A binder for this site on a DUF3168 domain-containing protein from Actinomycetes has a mixed chemical problem to solve. The surface spans helix, strand and loop, with small alanines and glycines lying among aromatic rings and charges of both signs. Covering it means burying nonpolar surface while leaving polar groups with partners or access to water.

The target sequence is: MSTAAVPLLTAIFARLSGSAALQARGVRVYDEVPETAVTPYVTLGDPSELPSDQHDAQGLDVDLDLHVWSRYRGYKEAAEIVALLHAELDRKPLPVDGFTNVSIAAGGARYMRDPDPELRHGVAPFRVWLTVDSTP

The starting binder, a 68-residue miniprotein, is: GEEELIELQMRLSIAAFKELYPDAELTEEDLEELREYLEENIEDAREDPYDFAYVAASHLHAIKRARQ

Predicted structure:
């Protein structure tokens, strides 16, 4: 059974790490957050995969949340960063190694306070559909 | 009143939306959906109208995307 988690996260990490818009705002992207991380930053959530049966191809339906962490007082900075994530990913071509027919779509945003009262948290959900590449 | 807050929030949310999503258009349907959302969430808007505008703008974007 093929899984898309590693190649999908790799592709998203590369797209976001290369984003001039995120770099201009000093936004780092992390898979594992170092102790020295400075807000604002983005973390990749754990993907959730379900089979999406096809007549003669194996498809996957993947849910993935991206997380924005900000110490701006209010949600403006988190919302600005979420909008940049949408600009980089929503309905954009995303090559994922080992897969074809890759489609990614934004699913809105949620904003909340953290137990740390100075920290704001934004969640940007994405849906991803992929087909396993069975070419030799 | 409440109507005046909704009209203020409409203006603030539209401005925030244009800042966040400058390439997206706003249609009459989008504005009707935004108004419904604001009416359902008026107490959050009352608490901090300027900050809530960004929350509402993000919600509006999600609604538009769901229709496409």
């Amino acid at each position: 059974m093929s899984t898309a988690a590693v190649p999908l996260l790799t592709a998203i990490f590369a797209r976001l790490s290369g984003s001039a818009a995120l770099q201009a705002r000093g936004v780092r992207v992390y898979d594992e957050v170092p102790e020295t991380a400075v807000t604002p930053y983005v973390t990749l959530g754990d993907p959730s995969e379900l089979p999406s049966d096809q007549h003669d191809a194996q498809g996957l339906d993947v849910d993935l949340d991206l997380h924005v962490w900000s110490r701006y007082r209010g949600y403006k900075e988190a919302a600005e960063i979420v909008a940049l994530l949408h600009a980089e990913l929503d309905r954009k071509p995303l090559p994922v190694d080992g897969f074809t027919n890759v489609s990614i779509a934004a699913g809105g945003a949620r904003y909340m306070r953290d137990p740390d009262p100075e920290l704001r948290h934004g969640v940007a959900p994405f849906r991803v559909w992929l087909t396993v590449d069975s070419t030799p | 009143g409440e109507e005046e807050l909704i009209e203020l929030q409409m203006r603030l949310s539209i401005a925030a939306f244009k800042e966040l999503y400058p390439d997206a258009e706003l249609t009459e349907e989008d504005l009707e959906e935004l108004r419904e959302y604001l009416e359902e969430n008026i107490e959050d808007a009352r608490e901090d109208p300027y900050d809530f505008a960004y929350v509402a703008a993000s919600h509006l974007h999600a609604i538009k995307r769901a229709r496409q």

Every structure here is computed, and every effect comes from comparing predictions rather than measurements.

The binder's first helix and the following loop set Leu20 and Tyr21 against a target helix. Its third helix runs from Asp51, beside the target's Tyr75, to Arg65, beside the target's Asp90 and Arg91. Each step edits the binder and is compared with the reference, the best design up to that point.

## Step 1: Leu20 and Asp51

The predicted verdict on tyrosine in place of Leu20, with tryptophan in place of Asp51, is greatly reduced binding. In the reference, Leu20 rests on the target's Ala79, Glu80 and Ala83, while Asp51 lies against its Gly74 and Tyr75 and hydrogen-bonds to the Tyr75 backbone. The variant has no reliable docked position. Both edits add bulk, and tryptophan cannot accept a hydrogen bond as a carboxylate does, so either could be responsible.

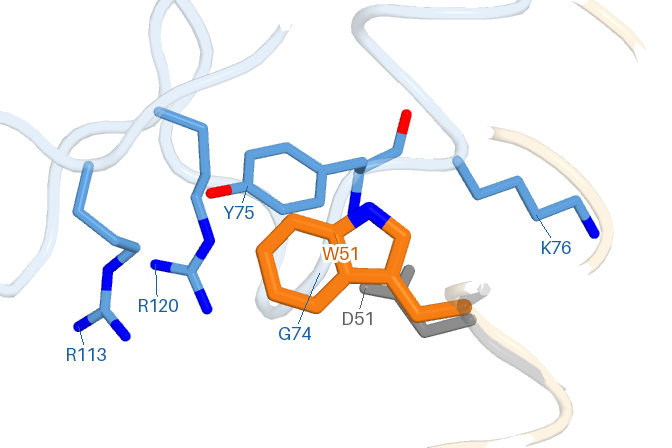
Tryptophan in place of Asp51, laid onto the earlier pose near the target's Gly74, Tyr75 and Lys76, with the old side chain gray, the new one orange and target residues blue. Dashes in these pictures mark polar contacts in a single prediction; the discussion ignores those that don't recur across predictions.

## Step 2: Leu20 and Tyr54

The computed effect on binding of methionine in place of Leu20 and arginine in place of Tyr54 is a large reduction. The ring of Tyr54, on the third helix, normally lies against the target's Lys76. Arginine would bring a positive charge to that lysine, and methionine trades a branched side chain for a more flexible one. These are inferences, since the variant cannot be placed with confidence.

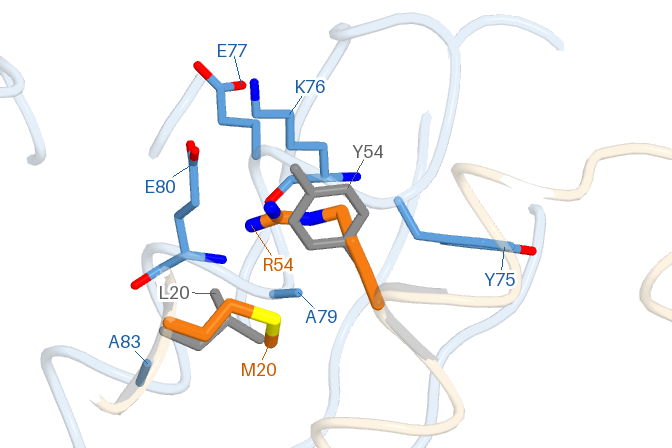
Methionine in place of Leu20 and arginine in place of Tyr54, laid onto the earlier pose near the target's Lys76, Ala79, Glu80 and Ala83.

## Step 3: Leu20 and Arg65

On the matter of phenylalanine in place of Leu20 and isoleucine in place of Arg65, predicted binding suffers badly. Arg65 forms a salt bridge with the target's Asp90 and touches its Arg91 despite their like charge. Isoleucine cannot make that bridge, and a rigid ring may sit poorly where leucine fits. No trustworthy arrangement emerges to distinguish the two.

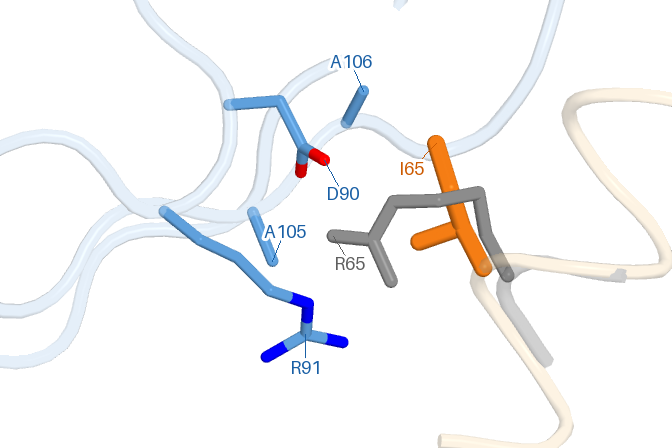
Isoleucine in place of Arg65, near the target's Asp90 and Arg91.

## Step 4: Tyr21 and Asp51

With arginine in place of Tyr21 and isoleucine in place of Asp51, the binder is expected to fall far short of the reference. Tyr21 covers the target's Ala83 and His86 and hydrogen-bonds to the histidine. The variant's position is uncertain, but it gives up both that ring and the carboxylate at 51, probably weakening two separate polar attachments.

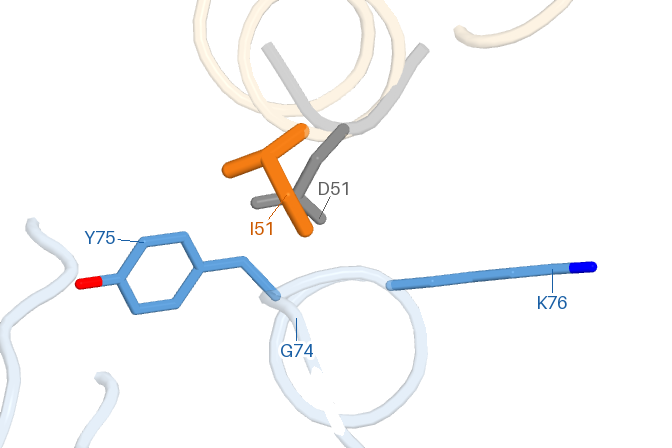
Isoleucine in place of Asp51, laid onto the earlier pose beside the target's Gly74, Tyr75 and Lys76.

## Step 5: Ser58 and His61

Should threonine in place of Ser58 and phenylalanine in place of His61 be adopted, the target is predicted to be held much more tightly. Both sit on the third helix. Serine touches and hydrogen-bonds to the target's Tyr111; threonine keeps the bond and, with its extra methyl group, packs against the target's Ala79 instead. Phenylalanine retains histidine's contact with the target's His86 and extends to its Asp90.

Elsewhere, the binder's Val55 gains contact with the target's Tyr111, Leu20 draws away from the target's Ala79, and Gln68 loses a hydrogen bond to the target's Arg91. Better nonpolar burial is a plausible source of the gain, though neither edit can be credited alone. Both are carried forward in the new reference.

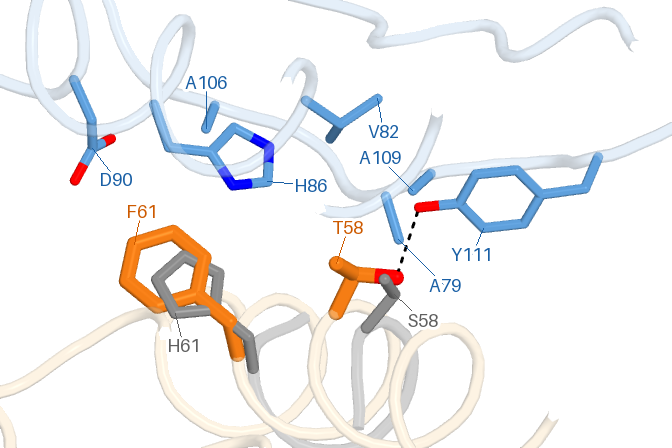
Threonine in place of Ser58 and phenylalanine in place of His61, with the target's Ala79, His86, Asp90 and Tyr111.

## Step 6: Leu20 and Gln68

For tyrosine in place of Leu20 and asparagine in place of Gln68, the modelled verdict is much weaker binding. Tyrosine meets the target's Glu80 and Ala83 just as leucine does, and either amide at the binder's tip only grazes the target's Arg91. The contacts do not explain the loss.

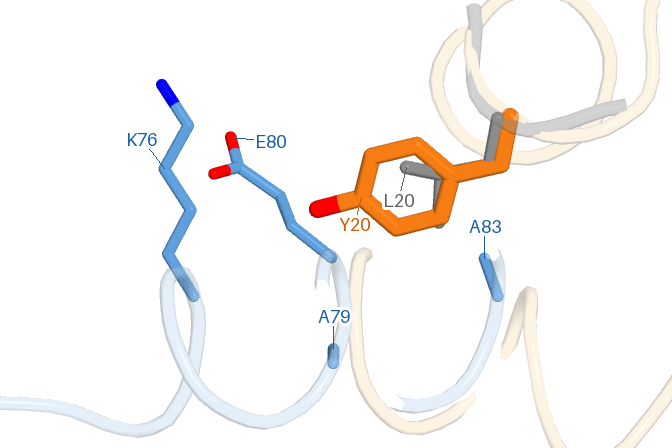
Tyrosine in place of Leu20, near the target's Ala79, Glu80 and Ala83.

## Step 7: Tyr21 and Phe61

Judged against the reference, the predicted effect of asparagine in place of Tyr21 and arginine in place of Phe61 is a steep reduction in binding. Both original rings lie against the target's His86. Arginine could in principle pair with the target's Asp90, but no convincing complex forms, which suggests that this patch prefers aromatic cover.

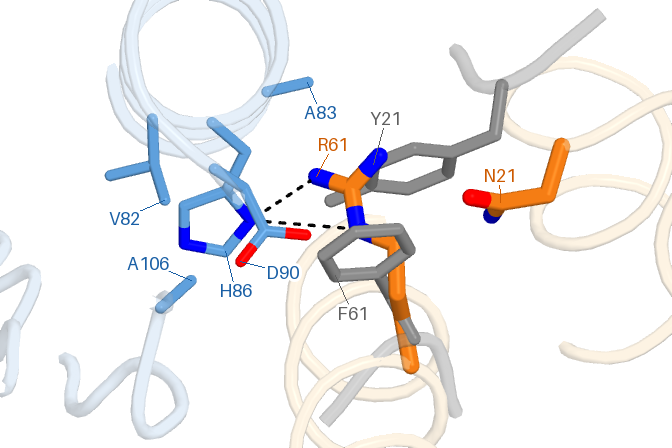
Arginine in place of Phe61 and asparagine in place of Tyr21, around the target's Ala83, His86 and Asp90.

## Step 8: Val55 and Arg65

As for leucine in place of Val55 and lysine in place of Arg65, computed binding suffers heavily. Leucine keeps valine's contacts with the target's Tyr75 and Tyr111. Lysine keeps the salt bridge to the target's Asp90 and the uneasy proximity to its Arg91. With the partners unchanged, the cause is unclear; finer differences of shape may matter.

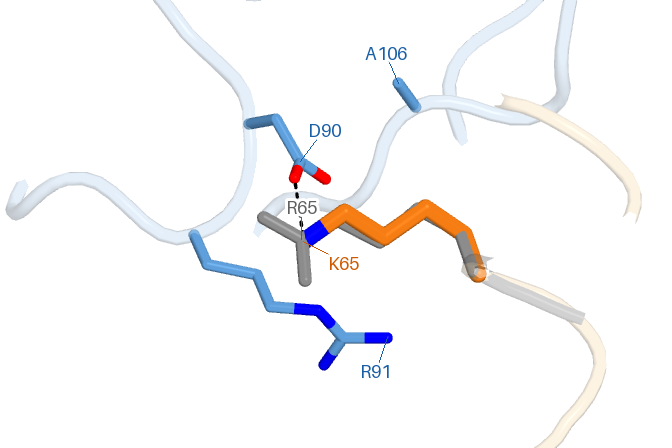
Lysine in place of Arg65, beside the target's Asp90 and Arg91.

## Step 9: Asp51 and Thr58

As long as glutamine in place of Asp51 and tryptophan in place of Thr58 are included, the binder is predicted to trail the reference by a wide margin. In the reference, Asp51 hydrogen-bonds to the backbone of the target's Tyr75 and Lys76. Glutamine is longer and uncharged, while tryptophan removes the hydroxyl at 58 and probably overfills the space by the target's Ala79 and Tyr111. The docking is too uncertain to confirm this.

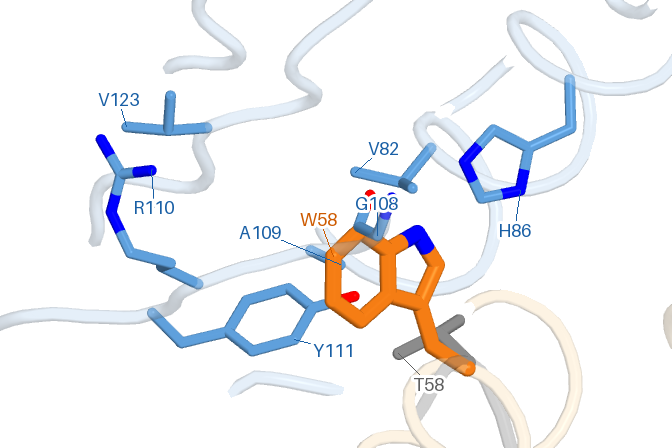
Tryptophan in place of Thr58, laid onto the earlier pose near the target's Val82, Ala109 and Tyr111.

## Step 10: Tyr21 and Phe61

Should asparagine in place of Tyr21 be paired with glutamine in place of Phe61, the modelled hold on the target becomes far weaker. The rings flanking the target's His86 are gone, and the binder finds no dependable position. Glutamine is neutral, so arginine's charge is unlikely to be the whole explanation for step 7. The asparagine common to both variants could account for both results.

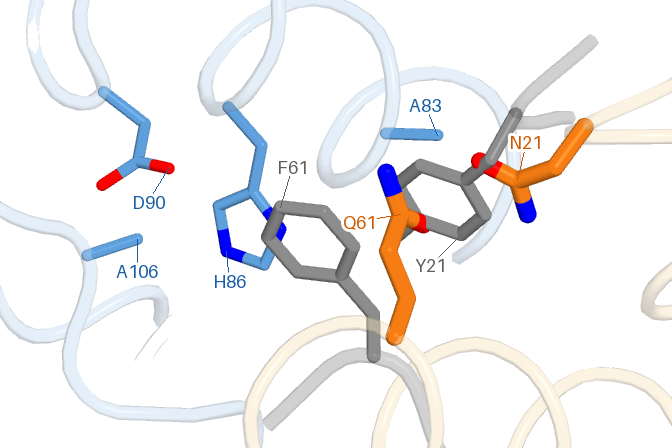
Glutamine in place of Phe61 and asparagine in place of Tyr21, near the target's Ala83, His86 and Asp90.

## Step 11: Leu20 and Arg65

The computed verdict on phenylalanine in place of Leu20 and glutamate in place of Arg65 is sharply reduced binding. Phenylalanine adds the target's Ala79 to leucine's partners. Glutamate forms a salt bridge and a backbone hydrogen bond with the target's Arg91, but now faces a like charge in its Asp90. That repulsion, or a poor fit of the ring, may outweigh the new contacts.

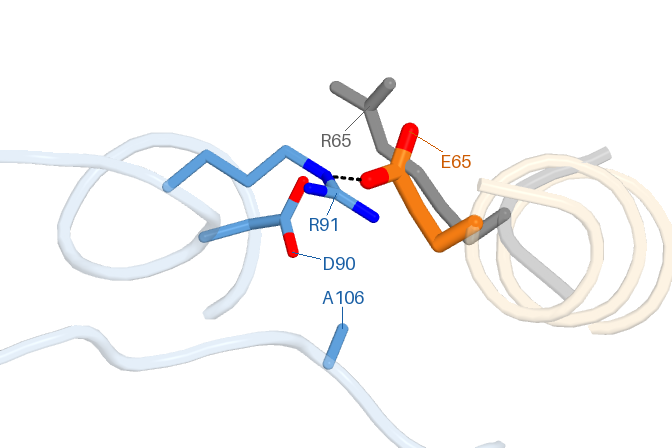
Glutamate in place of Arg65, beside the target's Asp90 and Arg91.

## Step 12: Thr58 and Arg65

The expected effect of leucine in place of Thr58 and glutamate in place of Arg65 is a large drop in binding. Leucine has no hydroxyl for the target's Tyr111, and glutamate again reverses the charge facing its Asp90. Unlike the preceding variant, this one has no well-defined pose, hinting that position 58 needs a small polar side chain.

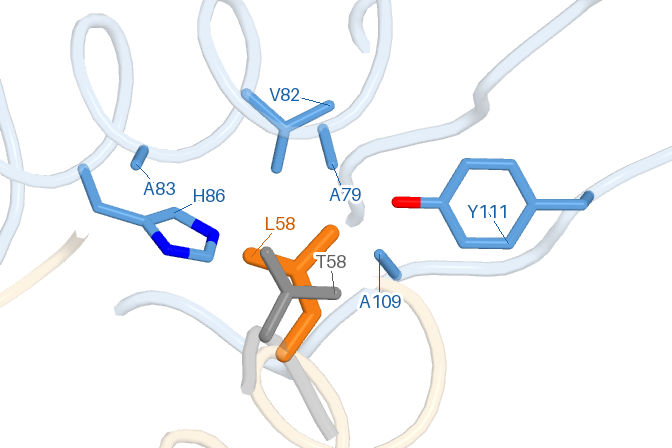
Leucine in place of Thr58, among the target's Ala79, Val82 and Tyr111.

## Step 13: Gln9 and Ala24

On the matter of aspartate in place of Gln9 and glutamine in place of Ala24, predicted binding improves. Neither position, one in the first helix and one in the following loop, makes lasting contact with the target before or after. The contacts therefore offer no explanation, though an effect on the binder's own fold is possible. Both edits join the reference.

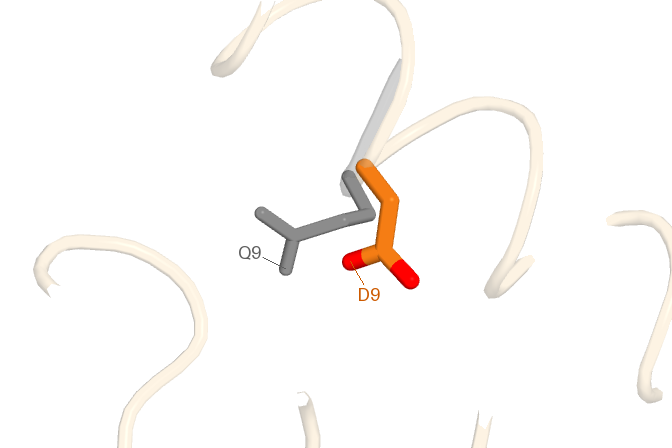
Aspartate in place of Gln9, with no target residue close enough to be drawn.

## Step 14: Tyr21 and Tyr54

A binder with phenylalanine in place of Tyr21 and arginine in place of Tyr54 is expected to underperform the reference severely. Phenylalanine keeps the ring but lacks the hydroxyl that can bond to the target's His86. Arginine at 54, as in step 2, leaves the docking unresolved, so repulsion from the target's Lys76 is an equally reasonable suspect.

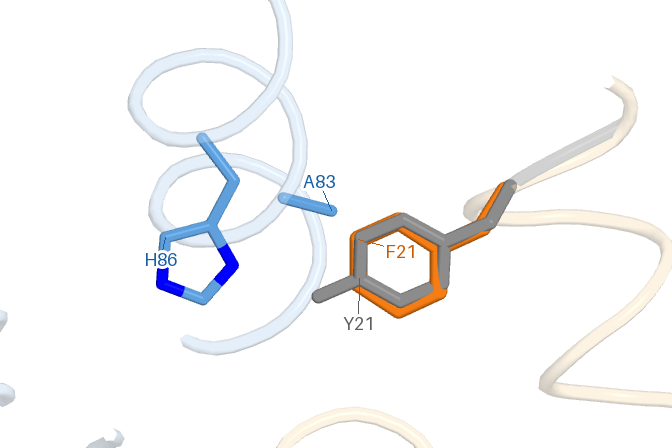
Phenylalanine in place of Tyr21, laid onto the earlier pose beside the target's Ala83 and His86.

## Step 15: Asp51 and Phe61

Should glutamate in place of Asp51 and glutamine in place of Phe61 be adopted, the target is predicted to be held much more weakly. No credible complex results. Glutamate preserves the charge but may be too long for aspartate's bonds to the target's backbone. Glutamine also removes the ring from the target's His86 and Asp90, which could be enough by itself.

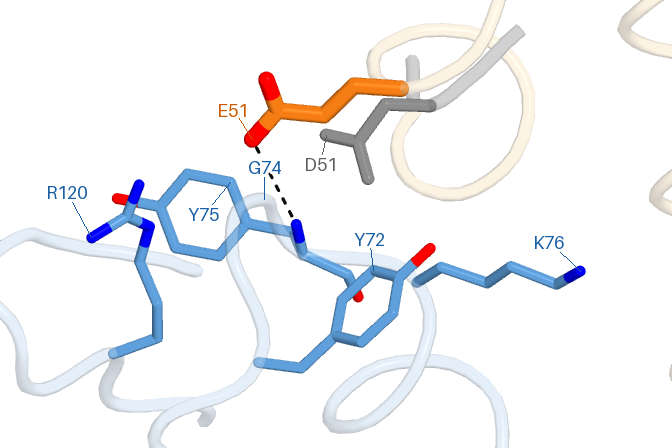
Glutamate in place of Asp51, near the target's Gly74, Tyr75 and Lys76.

## Step 16: Tyr54 and His59

The predicted verdict on tryptophan in place of Tyr54 and asparagine in place of His59 is improved binding. Tryptophan lies against the target's Lys76 as tyrosine does, offering a broader aromatic face. His59, also on the third helix, has no steady partner, whereas asparagine hydrogen-bonds to the backbone of the target's Ala109.

Nearby, the binder's Ala62 shifts from the target's Gly108 to Gly107. Gln68 gains a backbone hydrogen bond with the target's Arg91 as Arg65 stops packing against it, and Asp51 loses its bond to the target's Lys76. Either edit may supply the gain, and both are kept.

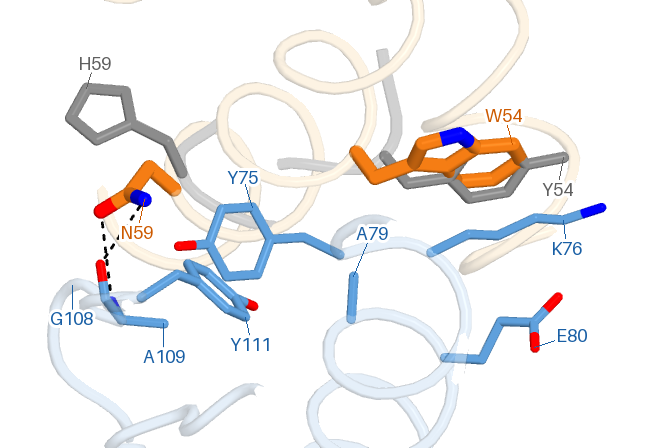
Tryptophan in place of Tyr54 and asparagine in place of His59, with the target's Lys76, Gly108, Ala109 and Tyr111.

## What the target asks of a binder

The best design combines the edits of steps 5, 13 and 16. It has a confidently modelled interface and is predicted to bind far better than the start.

Its sequence is: GEEELIELDMRLSIAAFKELYPDQELTEEDLEELREYLEENIEDAREDPYDFAWVAATNLFAIKRARQ

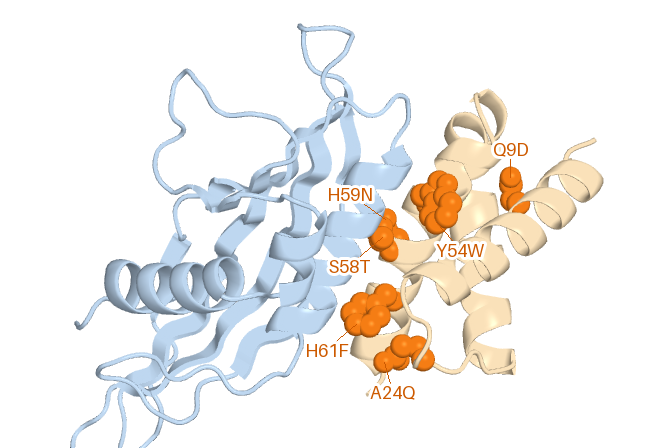
The final complex, with the target pale blue, the binder pale orange and side chains that differ from the start as orange spheres.

Because every edit came paired, the preferences at individual positions are inferences. Along the third helix, the predictions favor a short carboxylate at 51 for the backbone of the target's Tyr75, a broad ring at 54 against its Lys76, and valine at 55 against its Tyr75 and Tyr111. They favor threonine at 58, bonding to the target's Tyr111 while touching its Ala79 and Val82, and asparagine at 59 for its Ala109 backbone. Phenylalanine at 61 covers the target's His86 and Asp90, and arginine at 65 pairs with that aspartate. From the binder's other flank, Leu20 and Tyr21 cover the target helix around Ala83, with the tyrosine bonding to the target's His86.

The predictions discourage aromatic rings or methionine at 20, replacing Tyr21 or Asp51, arginine at 54, bulky nonpolar groups at 58, and flexible polar side chains at 61. Even the conservative pairing of leucine at 55 with lysine at 65 fares poorly. Overall, they favor close-fitting nonpolar and aromatic surfaces that preserve the hydrogen bonds to the target and the salt bridge to its Asp90.